The target is a pentatricopeptide repeat-containing protein from Rotaria, possibly just one domain of it: MSEEALDLFEQMHLNLNNITYSIVFNACAQLANDRAMKIGKQLLDEMPNNYRNDNTVLNSAIHMLMKFGDVQGAERIFNLIKKKDIITYGAMMKGNFY

The starting binder is a 119-residue nanobody: EVQLVESGGGVVQPGGSLRLSCAASGSLSNISIMAWYRQAPGKQRELVALIVAGVIIISADSVKGRFTISRVNAKDTVYLQMNSLRPEDTALYYCYMLGYGRGILREYWGQGTLVTVSS

The site is mostly helical and largely hydrophobic. The binder's CDR1 and CDR3 loops cover target I19, T20 and I23, while CDR2 lies against target V24, A27, L31 and I39, with help from framework L47. Hydrogen bonds reach target T20, R35 and the loop residue N33. Numbering runs sequentially along each chain and follows no antibody scheme.

All structures and effects on binding here are computed, and none has been tested experimentally. Each design changes the best binder so far, called the reference.

Predicted binding, given L to M at position 50, drops sharply. The original leucine, in CDR2, rests against target A27. Methionine is also hydrophobic, though longer and more flexible, but this design finds no reliable binding pose, so there are no new contacts to explain the loss.

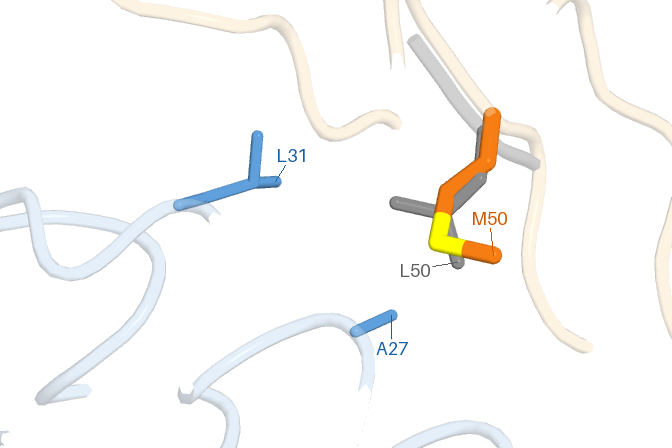
L to M at position 50 near target A27 and L31, with the old side chain gray, the new one orange and target residues blue. Each close-up shows one of several predicted models, with close polar atoms joined by dashes; only those that persist from model to model count as bonds in the text.

Relative to the reference, Y to F at position 96 makes the nanobody a poorer predicted binder. This CDR3 tyrosine only grazes target I23, and phenylalanine keeps no consistent contact. The missing hydroxyl may matter, though such a faint contact says little about why.

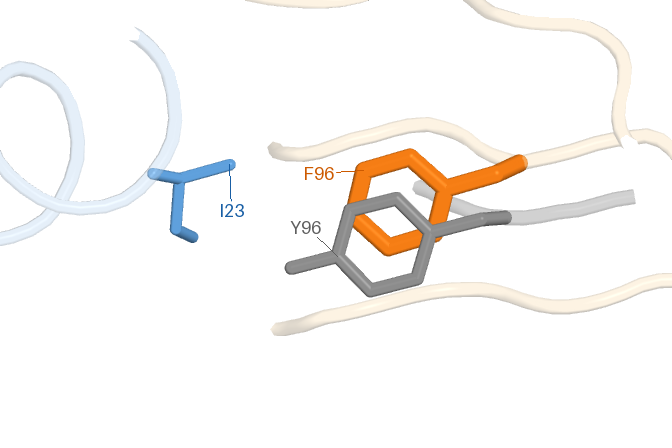
Y to F at position 96, beside target I23.

The next design pairs I to T at position 57 with L to I at position 98, and predicted affinity goes down. Binder residue 57 keeps its backbone hydrogen bond to target R35. In CDR3, L98 lies against target T20 and I23, whereas isoleucine reaches only I23. That lost packing is a plausible cause, but neither change is tested alone.

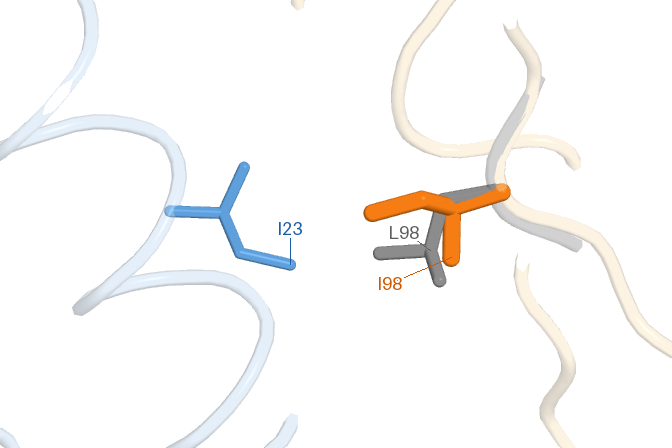
L to I at position 98, beside target I23.

Introduced into the reference, W in place of L at position 50 is a major setback for modelled binding. The leucine's contact with target A27 gives way to an uncertain pose. An indole ring may simply be too large for this spot.

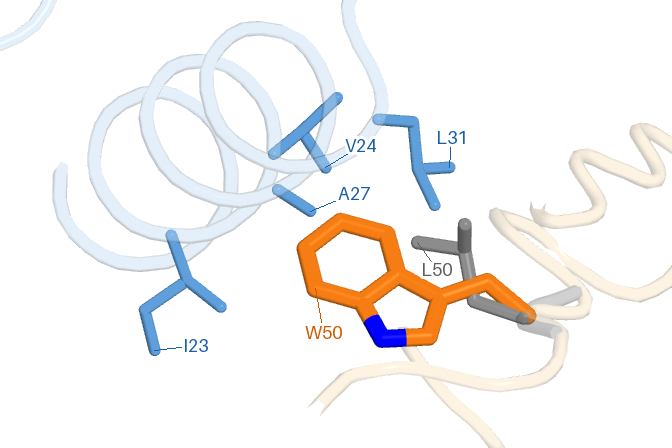
L to W at position 50, with target I23, V24, A27 and L31.

The design with I to V at position 56 and I to W at position 58 is expected to bind far less avidly than the reference. Both CDR2 isoleucines meet target I39, and I58 also nestles against L31 and A36. Shrinking one and enlarging the other leaves no dependable pose, and either could be responsible.

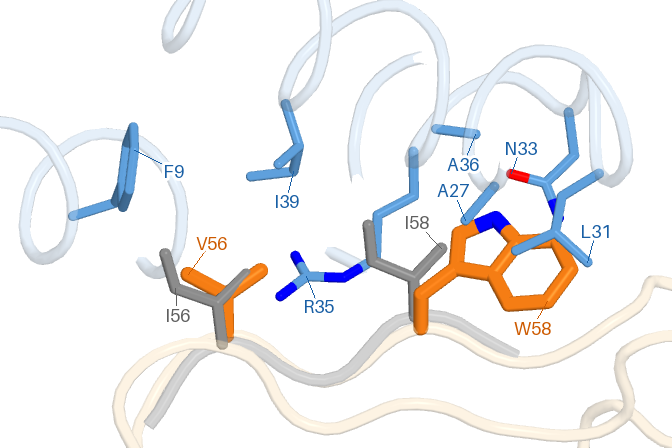
I to V at position 56 and I to W at position 58, with target F9, L31, A36 and I39.

With L to P at position 50, the binder is predicted to grip the target much worse. Where leucine met target A27, no convincing arrangement emerges. Proline shortens the side chain's reach and removes a backbone NH, which could disturb the strand leading into the loop.

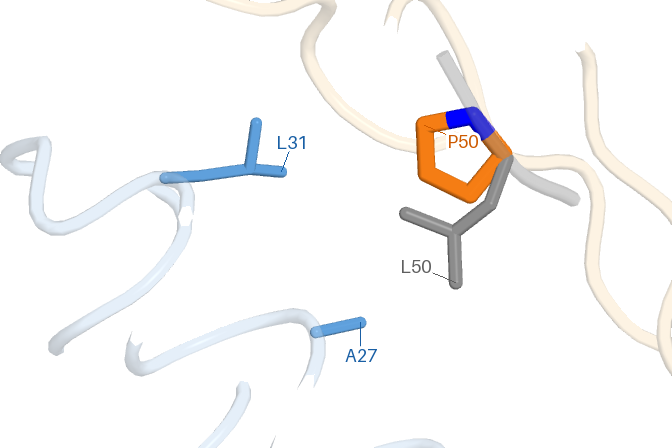
L to P at position 50, near target A27 and L31.

Computed binding, given V to T at position 52, falls steeply. This CDR2 valine sits against target V24, and the threonine design cannot be placed with confidence. The two side chains are nearly the same shape, so the likely problem is a hydroxyl in a hydrophobic contact.

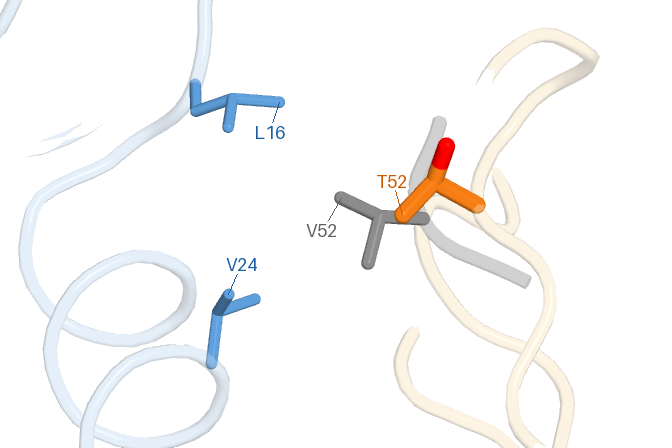
V to T at position 52, near target L16 and V24.

Compared with the reference, V to A at position 52 gives a weaker predicted binder. Alanine hardly reaches target V24, and binder I58 shifts from target A36 to A27. The loss is smaller than with threonine, suggesting that polarity costs more here than reduced size.

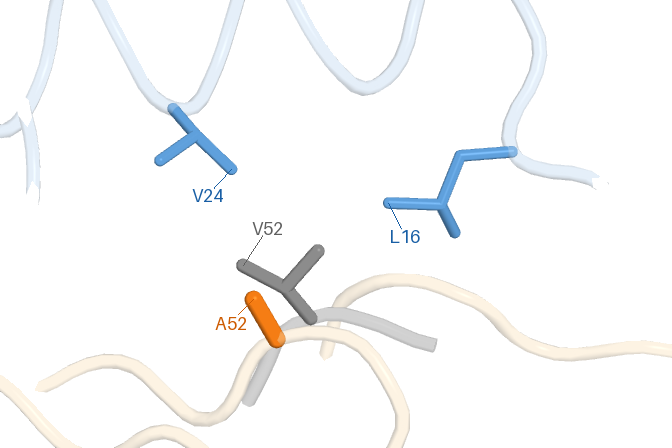
V to A at position 52, near target L16 and V24.

For V to I at position 55, predicted affinity is about level. Valine, in CDR2, brushes target L14, and isoleucine brushes A5 and L8 instead. Trading marginal contacts seems to gain nothing, and the starting binder remains the reference.

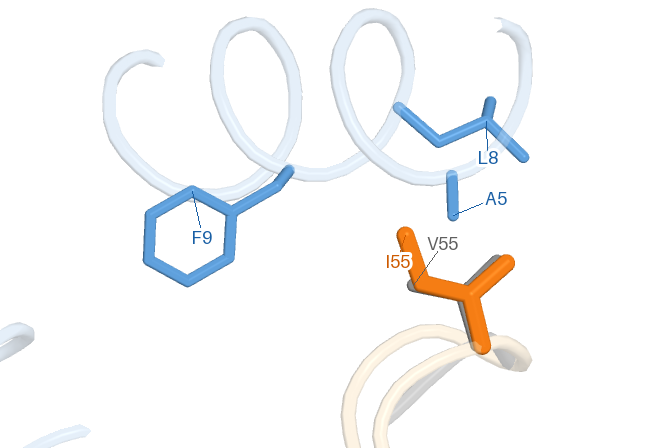
V to I at position 55, with target A5, L8 and F9.

Changing I to S at position 56 is a large setback for predicted binding. Isoleucine lies against target I39, while the serine design has no settled pose. A small polar side chain probably cannot replace that hydrophobic contact.

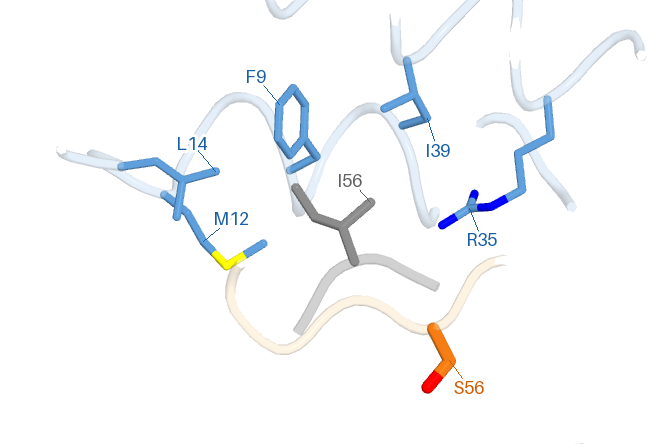
I to S at position 56, with target F9, M12, L14, R35 and I39.

A binder with I to L at position 56 and L to Q at position 98 is expected to hold the target much less tightly. The original residues cover target I39 and the T20 and I23 patch, respectively, and no trustworthy pose survives their replacement. Altered branching at 56, added polarity at 98, or both could be the cause.

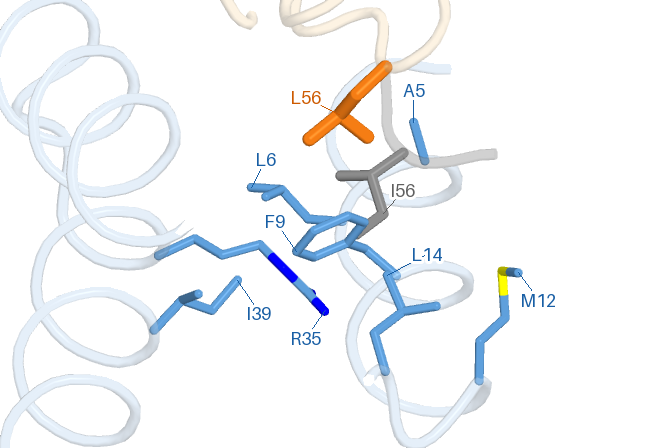
I to L at position 56, with target F9, M12, R35 and I39.

With S to L at position 32 and V to M at position 55, the modelled grip is worse. In CDR1, leucine still touches target T20 but loses serine's hydrogen bond to it. Methionine gains packing against target L8 and M12. The lost bond may outweigh that gain, although the pairing leaves this open.

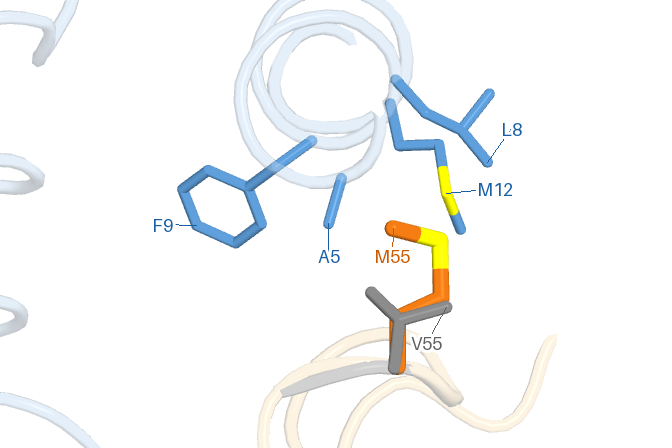
V to M at position 55, with target A5, L8, F9 and M12.

Predicted binding, given I to E at position 58, plunges. Isoleucine sits among target L31, A36 and I39, and the glutamate design yields no reliable complex. Burying a charge among those nonpolar side chains is probably too costly, even with target R35 nearby.

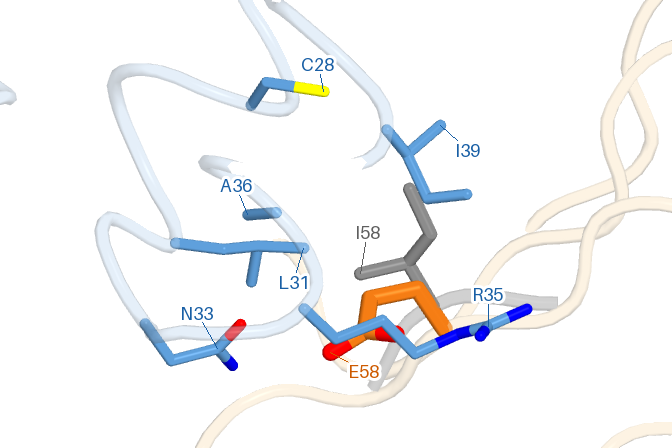
I to E at position 58, with target L31, R35, A36 and I39.

Relative to the reference, L to D at position 50 makes a far poorer predicted binder, with no clear pose. Target A27, which the leucine covers, offers only a methyl group, so a carboxylate would likely lose its water and get little in return.

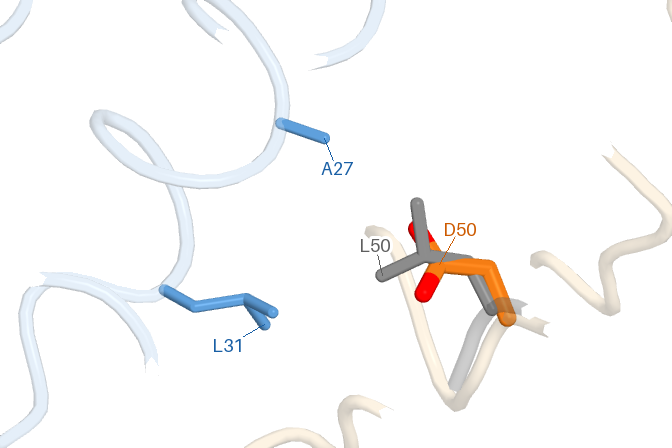
L to D at position 50, near target A27 and L31.

For L to P at position 105, predicted affinity goes up. Both residues rest against target I19, so the contacts do not explain the gain. Proline may hold CDR3 in a shape that suits the site. This design becomes the reference.

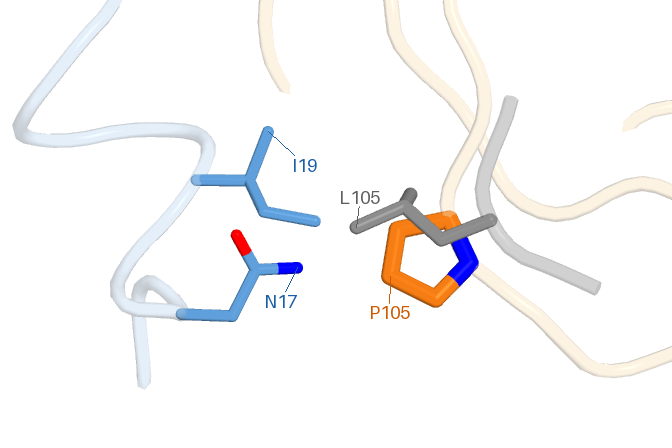
L to P at position 105, beside target N17 and I19.

Added to that reference, A to W at position 53 is an improvement for modelled binding. The CDR2 alanine touches target L14, whereas tryptophan lies against T20 and Y21 and hydrogen bonds to N17.

Other contacts move too. Binder L98 gains target L16, and binder Y100 now packs against target M12 and bonds to its backbone. Meanwhile binder I33 loses target V24, and binder I56 loses target F9. The broad ring and the extra CDR3 contacts appear to outweigh those losses, and W53 is carried forward with P105.

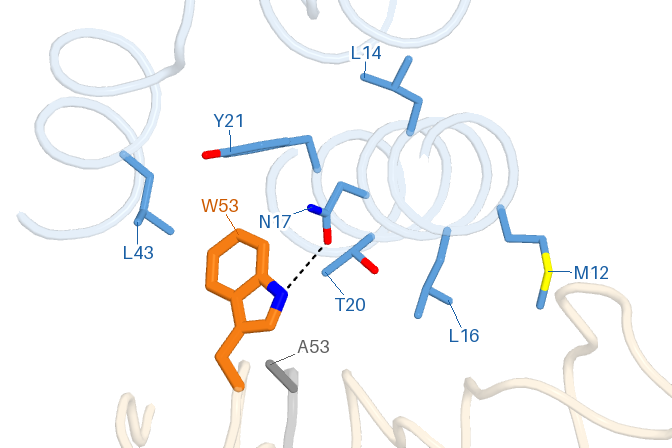
A to W at position 53, with target L14, N17, T20 and Y21.

In this new background, the binder with L to P at position 50 is expected to bind far less avidly than the reference. Leucine now only skims target A27, yet proline again leaves the pose unresolved. That hints at a backbone problem beyond any lost contact.

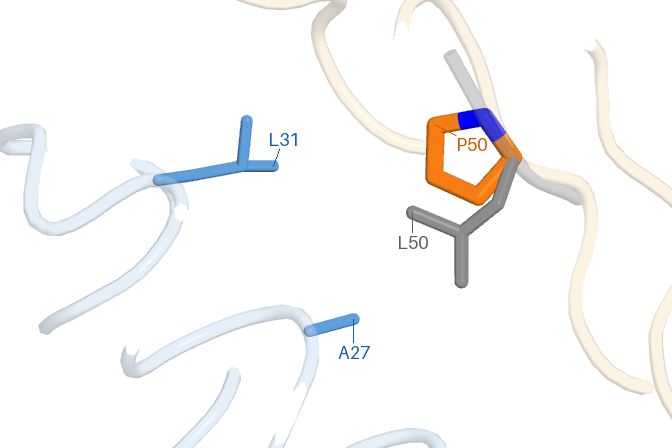
L to P at position 50, with target A27 and L31.

With Y to R at position 100, the predicted grip is much worse. The CDR3 tyrosine lies against target M12 and L16 and hydrogen bonds to the backbone of M12 and H13. The arginine design has no dependable pose, perhaps because a flexible, charged chain is a poor substitute for a ring.

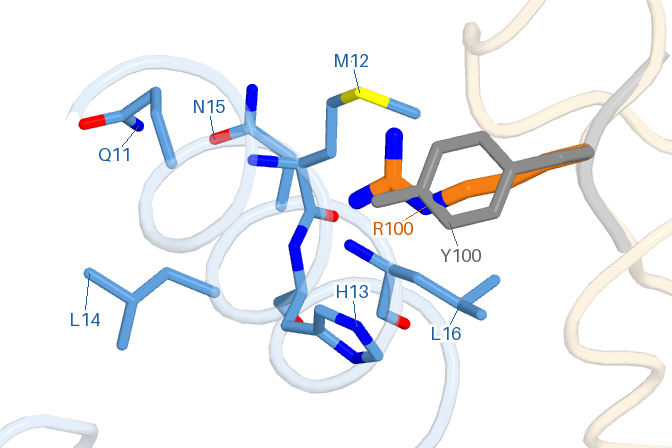
Y to R at position 100, with target M12, H13 and L16.

Computed binding, given L to M at position 50 and Y to H at position 100, rises. Methionine packs against target A27, which the leucine was only skimming. Histidine keeps the packing against target M12 and L16 and the bond to the M12 backbone, but loses the bond to H13. Binder I58 also loses target A36.

Both changes are kept, and neither can take the credit alone. Methionine at 50 fared very badly in the starting binder, so its effect appears to depend on the rest of the sequence.

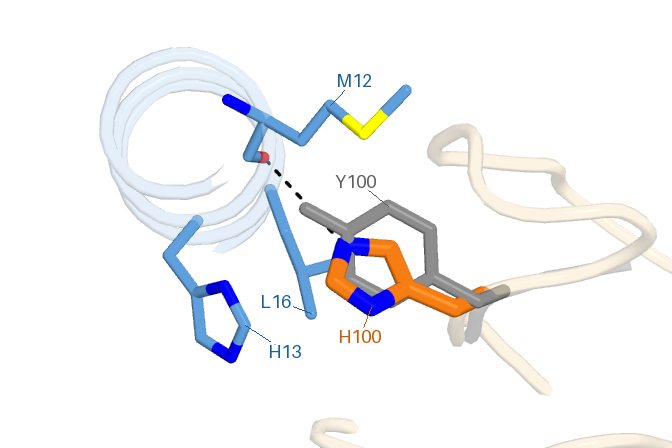
Y to H at position 100, with target M12, H13 and L16.

That design is the best overall, carrying M50, W53, H100 and P105, and it is predicted to bind far better than the start, with a confidently modelled interface: EVQLVESGGGVVQPGGSLRLSCAASGSLSNISIMAWYRQAPGKQRELVAMIVWGVIIISADSVKGRFTISRVNAKDTVYLQMNSLRPEDTALYYCYMLGHGRGIPREYWGQGTLVTVSS

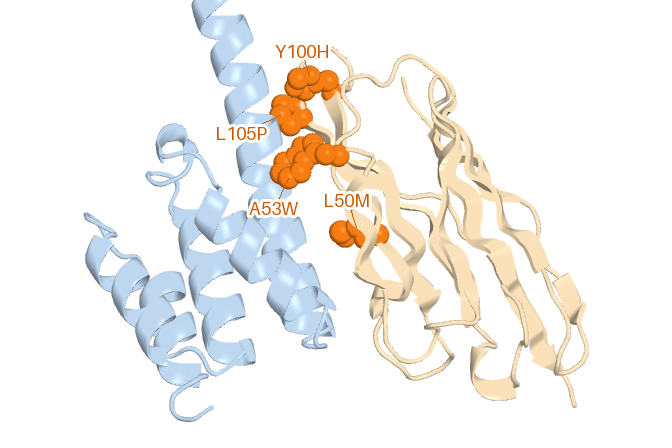
The final complex, with the target pale blue, the binder pale orange and side chains that differ from the start as orange spheres.

Against this target, the predictions favor a closely fitted hydrophobic core. Binder V52 meets target V24, I56 meets I39, I58 meets L31 and I39, and L47 meets A27 and L31. Position 50, over target A27, suits leucine or, alongside the other final changes, methionine. Binder I33 and L98 add nonpolar cover around target T20. Hydrogen bonds border this core, from binder S32 to target T20, from D61 and the S59 backbone to N33, and from the I57 backbone to R35.

Around the target stretch from M12 to Y21, the predictions favor rings on the binder. Tryptophan at 53 covers target T20 and Y21, proline at 105 meets N15, L16 and I19, and histidine or tyrosine at 100 packs against M12 while bonding to its backbone.

They disfavor polar or charged side chains at binder positions 50, 52, 56 and 58, proline or tryptophan at 50, alanine at 52 and arginine at 100. Even modest swaps, such as V to T at position 52 or Y to F at position 96, cost predicted binding.